# Nanobody replacements against a winged helix-turn-helix protein

The target is a winged helix-turn-helix domain-containing protein from Pseudomonadota: MRKVTIKAESLRAAGERFKRTWKTGQAEGEFITFENGDLMLQTLTRKRWELINTLMNRGAMGVRELARSVNRDPKNVHTDIAALKEIGLVTDIEGRVTVPYDEIDYIVARPKRTAVNA

Starting nanobody, numbered sequentially along the chain: EVQLVESGGGLVQPGGSLRLSCTASGMDFKILGMGWYRQAPGNQRELAATITSDGSTNYADSVKGRFTISRDKNTVYLQMNSLKPEDTAVYYCHLWAQPRPGIYLEYWGQGTQVTVSS

Predicted structure:
């Protein structure tokens, strides 16, 4: 069971996670993080989520078949798939695209208020 | 698409050496850090060594003086000398990368088995 966590998080917080002692390495998993929620919403649009959901429900397929499945222009679907491949949410296996995760945790949470006293 | 390709694991006698390598490929991204974590059967995944983009390294106490991490572009190496039975584990490559401004990824490789046995 492969899981990815998608969230807004500062680069400093992500760096601290990378450097943290990993007594729970299995529980930390993989991450795709955005410096803020606006960038997250701009990148992961409703139309792109439809592609992700279609691939997760139906399995790997070609981009033209995917475009037919969601009733969209293949050129626009290809652009969206390229963006999703760039951030690792989609992979291409022998001309077929798929989501390489069994579970996606999409987290919107209030930023933790860390002490700013140095 | 991001891919982590690990190699160099195997069976070796106590006192022997192995060199692990891991190449991050599949896209144009800025590598912020790479590292090696290991997990023995029944244990939690733990840090072995990390290297960040500024060249700074970090080692678990249990491997200091015996393991050396280094990086050449998108490939990280772990030179493992004076191997002990306690070093037996699956060694996982860990990547911290930035494919675009404000977006960053953390990925794990599939792991490579290291077995130290007399």
């Amino acid at each position: 069971m492969r899981k990815v966590t998608i969230k807004a998080e500062s680069l400093r917080a992500a760096g601290e996670r990378f450097k943290r002692t990993w007594k729970t390495g299995q529980a930390e998993g993989e991450f795709i993080t955005f410096e803020n929620g606006d960038l997250m919403l701009q990148t992961l649009t409703r139309k792109r989520w439809e592609l992700i959901n279609t691939l997760m429900n139906r399995g790997a397929m070609g981009v033209r078949e995917l475009a037919r499945s969601v009733n969209r222009d293949p050129k626009n679907v290809h652009t969206d798939i390229a963006a999703l491949k760039e951030i690792g949410l989609v992979t291409d296996i022998e001309g077929r695209v798929t989501v390489p995760y069994d579970e996606i945790d999409y987290i919107v949470a209030r930023p933790k208020r860390t002490a700013v006293n140095a | 698409e991001v891919q982590l390709v690990e190699s160099g694991g195997g069976l070796v006698q106590p006192g022997g050496s192995l060199r692990l390598s891991c190449t991050a490929s599949g896209m144009d991204f800025k590598i912020l850090g790479m590292g090696w974590y290991r997990q023995a059967p029944g244990n939690q995944r733990e840090l072995a060594a990390t290297i960040t983009s500024d060249g700074s390294t970090n080692y678990a106490d249990s491997v200091k003086g015996r393991f050396t991490i280094s990086r050449d572009k998108n490939t990280v190496y772990l030179q493992m000398n004076s191997l002990k039975p306690e070093d037996t584990a699956v060694y996982y490559c860990h990547l911290w990368a930035q494919p675009r401004p404000g977006i960053y990824l953390e990925y794990w490789g599939q792991g490579t088995q290291v077995t130290v046995s007399s």

All structures and binding effects here are model predictions, so experiments might show otherwise.

## Trial 1: G33E, G102Y, Y104M

How do one CDR1 and two CDR3 replacements fare against the starting reference?

Result: They are predicted to be very harmful, leaving no reliable pose. In the reference, Gly102 and Tyr104 make backbone hydrogen bonds to target Glu35 and Thr33, and Gly33 grazes target Phe18. Enlarging either glycine may cause crowding.

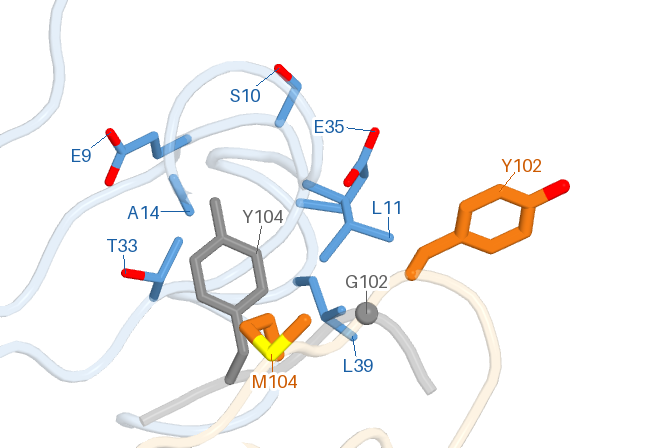
Y104M and G102Y near target Leu11, Thr33 and Glu35, with old side chains gray, new ones orange and target residues blue. Here and below, any dashes link polar atoms that lie close in one sampled model; the text goes by what most predictions agree on, which may be fewer bonds.

## Trial 2: G33D, I103Y, E106K

What follows from an acidic CDR1 replacement plus two in CDR3?

Result: The set is computed to be strongly unfavorable, and its placement is uncertain. Tyrosine may fit poorly where Ile103 meets target Phe34 and Ile87, while lysine reverses the charge that pairs with target Arg17.

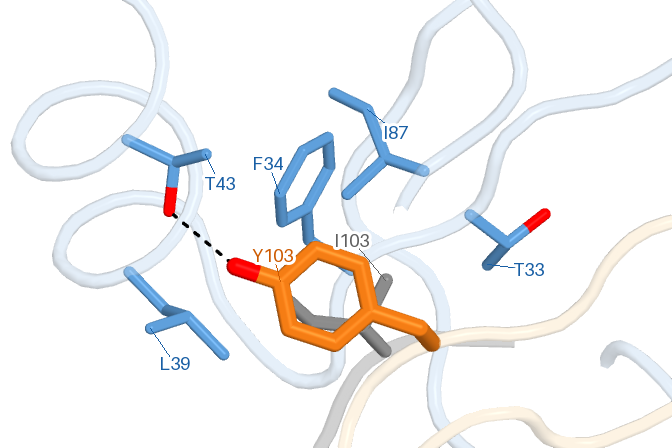
I103Y near target Phe34, Leu39 and Ile87.

## Trial 3: I103V, L105R, Y107F

What happens when three alternating CDR3 positions change?

Result: The trio is predicted to be harmful. Val103 keeps isoleucine's partners, while Phe107 loses tyrosine's faint contacts. Arg105 still touches target Ile32 and adds hydrogen bonds and a salt bridge to target Glu30, but nearby target Arg2 may repel it.

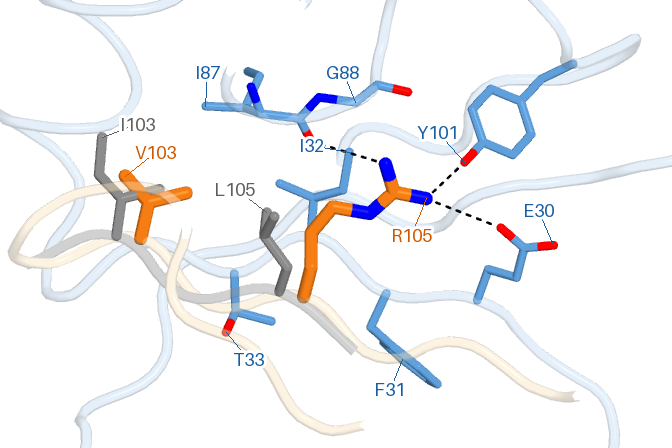
L105R and I103V near target Glu30, Ile32 and Ile87.

## Trial 4: P99Y, G102N, Y104L

How does CDR3 respond to exchanging its Pro99, Gly102 and Tyr104?

Result: This combination is computed to be unfavorable. No dependable pose emerges, but losing proline and glycine could reshape the loop that reaches target Thr33 and Glu35.

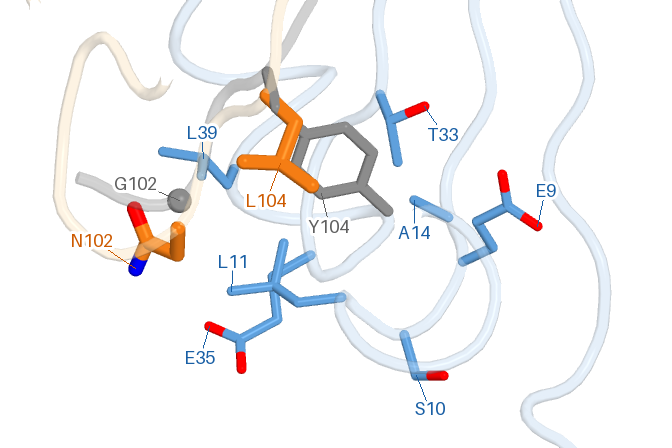
Y104L and G102N near target Leu11, Thr33 and Glu35.

## Trial 5: T52E, G102Y

What does an acid in CDR2 do alongside an aromatic in CDR3?

Result: The pair is predicted to be harmful, and the pose is unresolved. Thr52 only brushes target Phe18 and Lys19, so replacing Gly102, which bonds to the target backbone, seems the likelier cause.

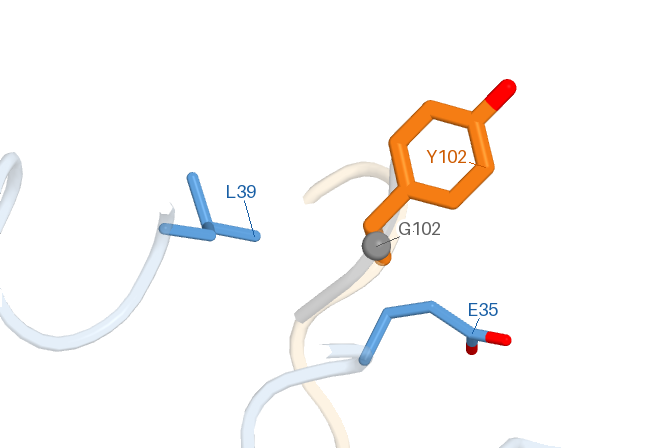
G102Y near target Glu35 and Leu39.

## Trial 6: G102E, I103E, E106D

How does a more acidic CDR3 fare?

Result: It is computed to be highly unfavorable, without a trustworthy pose. Glu103 would bring charge to a hydrophobic patch, and the shorter Asp106 might not reach target Arg17. Gly102 is also gone again.

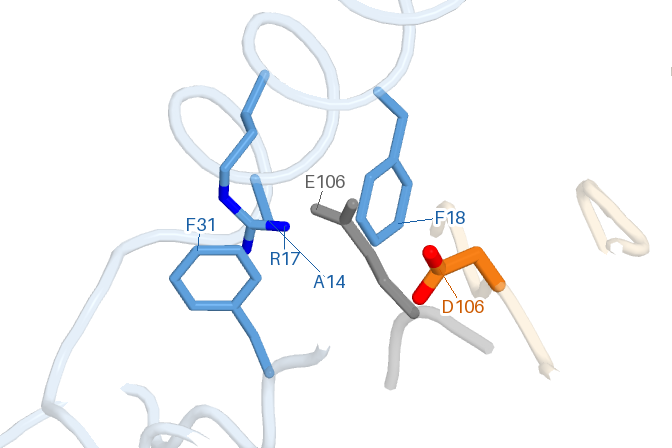
E106D near target Arg17, Phe18 and Phe31.

## Trial 7: Y104T, L105H, E106Y

What comes of replacing three consecutive CDR3 residues?

Result: Together they are predicted to be harmful. Thr104 adds a hydrogen bond to target Thr33 but loses target Leu11, and His105 keeps target Ile32. Tyr106 reaches target Ala14 and Phe18, yet gives up the salt bridge and the backbone bond to target Phe31, perhaps weakening strand pairing.

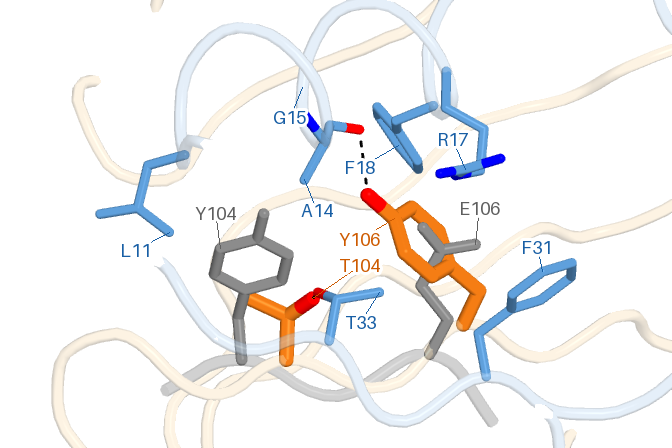
E106Y and Y104T near target Ala14, Phe18, Phe31 and Thr33.

## Trial 8: P99V, E106F, Y107N

How do two hydrophobic residues and an amide affect CDR3?

Result: They are predicted to be very helpful, and this design becomes the reference. Val99 gains contact with target Ile87. Phe106 trades the salt bridge for packing on target Ala14 and Thr33, keeping its contact and backbone bond with target Phe31. Asn107 hydrogen-bonds to target Glu30 and Tyr101, which tyrosine only skims. Any of these could contribute.

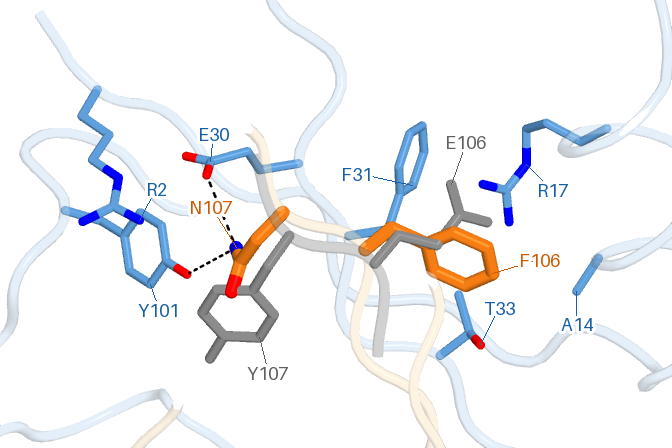
E106F and Y107N near target Ala14, Glu30, Phe31 and Tyr101.

## Trial 9: G33K, I103N, Y104I

What if CDR1 gains a lysine while two CDR3 residues change?

Result: The effect is computed to be strongly unfavorable, with no credible pose. Lysine may crowd target Phe18, and polar asparagine seems ill suited to target Phe34, Leu39 and Ile87, which surround Ile103.

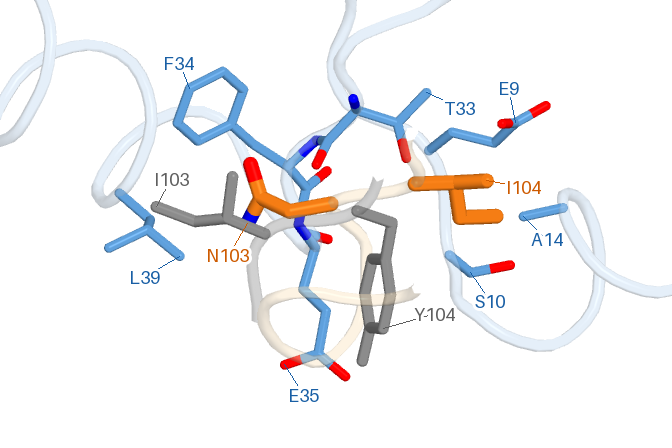
I103N and Y104I, laid onto the reference pose, near target Thr33, Phe34 and Leu39.

## Trial 10: G33A, T52E, S56T

How do one CDR1 and two CDR2 replacements fare?

Result: The set is computed to be favorable and becomes the reference. Ala33 rests against target Phe18, suggesting room for a methyl group. Glu52 keeps threonine's contact with that ring and adds target Trp22, while Thr56 makes no lasting contact. Their separate effects are unknown.

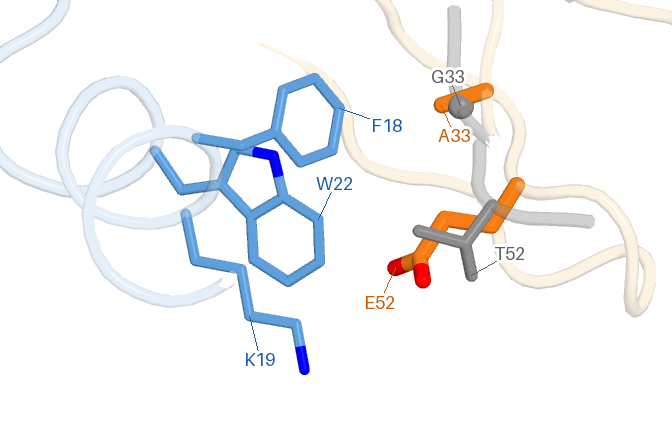
T52E and G33A near target Phe18, Lys19 and Trp22.

## Trial 11: D28T, E52L

What does removing an acid from both CDR1 and CDR2 do?

Result: The pair is predicted to be helpful, giving a new reference. Position 28 stays clear of the target. Leu52 keeps target Trp22 but leaves target Phe18, which binder Phe106 now touches. A nonpolar side chain plausibly suits this aromatic surface, though neither replacement is tested alone.

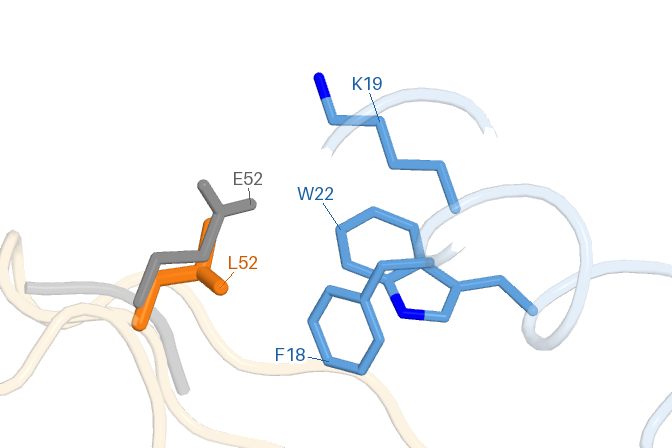
E52L near target Phe18 and Trp22.

## Trial 12: W96T, I103V, Y104E

What happens when three CDR3 side chains shrink?

Result: The change is predicted to be very harmful. Trp96 covers target Leu11, Ala14, Gly15 and Phe18, whereas threonine scarcely reaches the last. Glu104 also loses target Leu11, while Val103 retains its partners. Lost packing across the target's helix probably matters most.

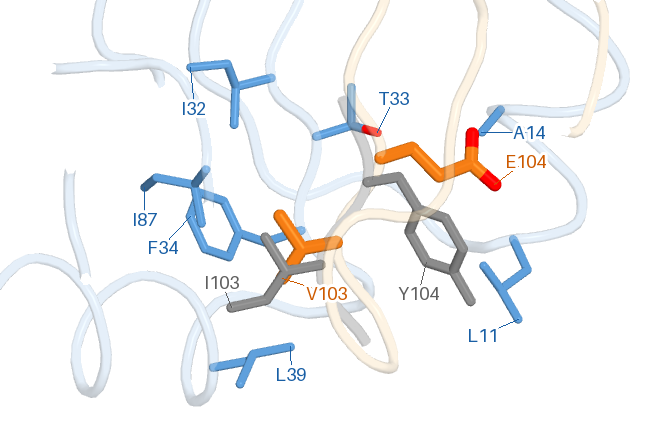
I103V and Y104E near target Leu11, Thr33, Phe34 and Ile87.

## Trial 13: L52W, I103L

How does a larger CDR2 residue fare with an isoleucine isomer in CDR3?

Result: The pair is computed to be unfavorable. Trp52 shifts from target Trp22 to Phe18, which binder Ala33 stops touching, and Leu103 loses target Leu39. Shape may matter as well as hydrophobicity.

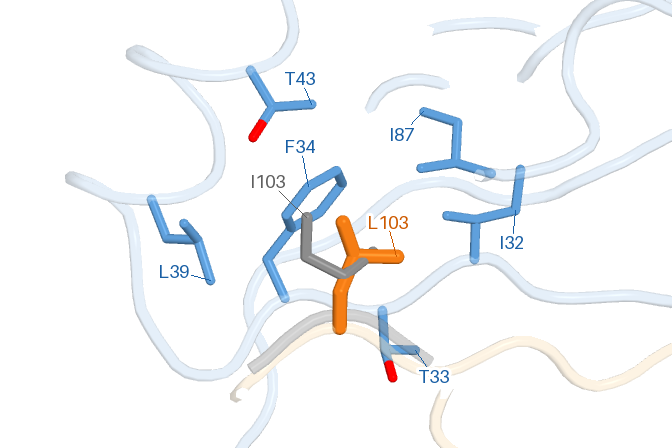
I103L near target Phe34, Leu39 and Ile87.

## Trial 14: Y104A, F106Y, N107Y

What follows from rearranging the aromatics in CDR3?

Result: These replacements are predicted to be harmful. Ala104 loses target Leu11, and Tyr107 loosens asparagine's contact with target Glu30. Tyr106 keeps phenylalanine's partners, so the contacts reveal no cost for its hydroxyl.

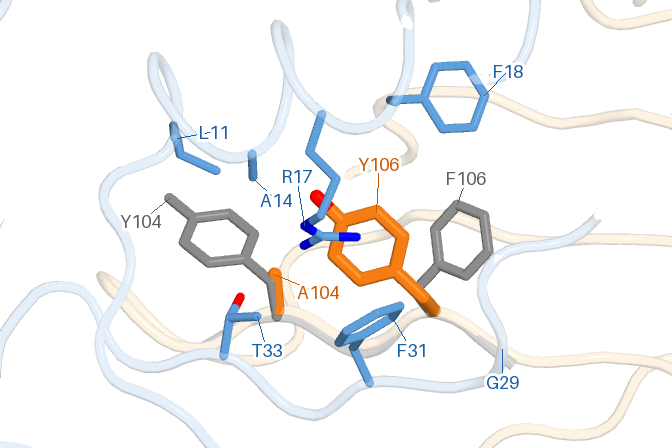
F106Y and Y104A near target Leu11, Phe18, Phe31 and Thr33.

## Trial 15: T50A, Y104G

What does trimming side chains in CDR2 and CDR3 do?

Result: It is predicted to be harmless, about level with the reference, which stays. Ala50 moves from target Phe18 to Trp22. Gly104 still bonds to target Thr33 through its backbone, and binder Gln98 takes over target Leu11, possibly compensating for the missing ring.

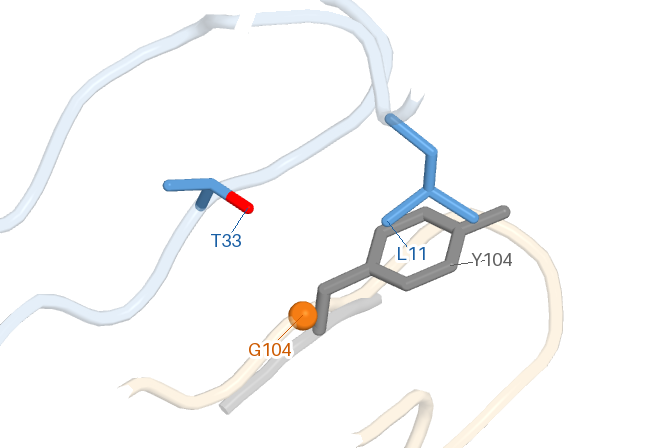
Y104G near target Leu11 and Thr33.

## Trial 16: I103M, F106S

How do methionine and serine fare in CDR3?

Result: The pair is predicted to be harmless but no improvement, so the reference stands. Met103 keeps isoleucine's partners and adds target Thr43. Ser106 loses target Phe18 but retains its backbone bond to target Phe31. A gain and a loss may cancel.

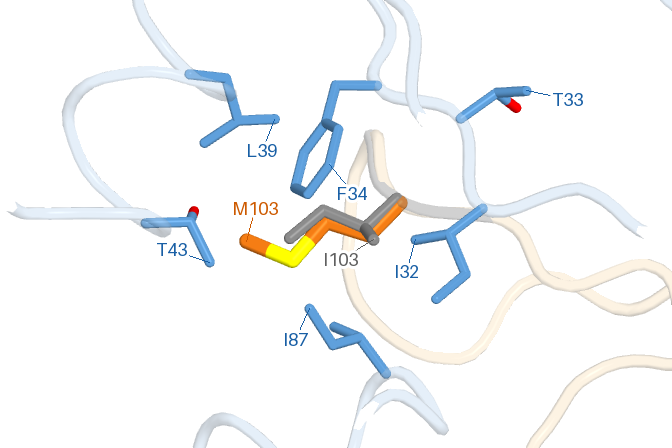
I103M near target Phe34, Leu39, Thr43 and Ile87.

## Trial 17: N58E, P101N, Y104I

What comes of an acid in CDR2 with two CDR3 replacements?

Result: The set is computed to be highly unfavorable. Glu58 still touches target Trp22, and Asn101, like proline, grazes target Leu39. Ile104 keeps its backbone bond but loses target Leu11, and binder Trp96 loses target Leu11 and Ala14, suggesting disturbed loop packing.

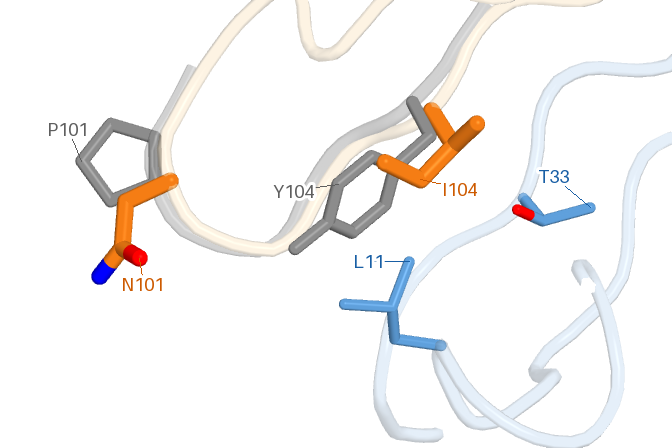
Y104I and P101N near target Leu11 and Thr33.

## What the predictions favor

The best design comes from trial 11, carries G33A, D28T, T52L, S56T, P99V, E106F and Y107N, and is computed to be far more favorable than the start: EVQLVESGGGLVQPGGSLRLSCTASGMTFKILAMGWYRQAPGNQRELAATILSDGTTNYADSVKGRFTISRDKNTVYLQMNSLKPEDTAVYYCHLWAQVRPGIYLFNWGQGTQVTVSS

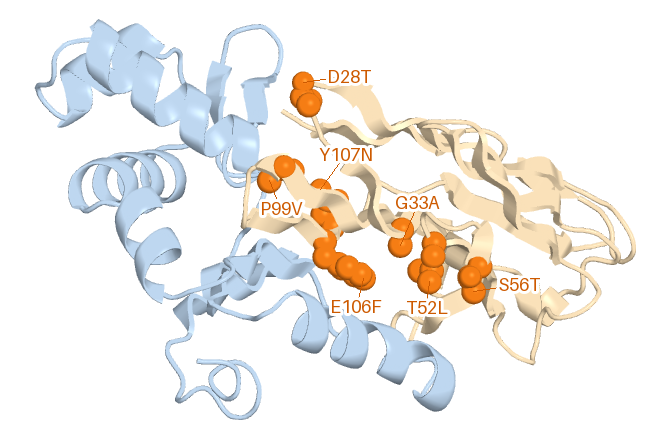
The final complex, with the target pale blue, the binder pale orange and side chains that differ from the start as orange spheres.

The predictions favor a CDR3 whose backbone pairs with the target, joining binder positions 102, 104 and 106 to target Glu35, Thr33 and Phe31. Position 103 suits a hydrophobic residue such as isoleucine or methionine against target Phe34, Leu39 and Ile87. Binder Val99, Arg100, Leu105 and Asn107 meet target Ile87, Glu86, Ile32 and Glu30, respectively.

On the target's helix, the models favor largely nonpolar cover: binder Trp96 across Leu11 to Phe18, Ala33 and Phe106 on Phe18, and Leu52 on Trp22. Binder Tyr104 adds packing on target Leu11, although glycine is tolerated there alongside T50A.

Avoid replacing binder Gly102, shrinking Trp96, or placing charge at position 33 or polar residues at 103. Each accompanies only poorer predictions, though always in combination with other replacements.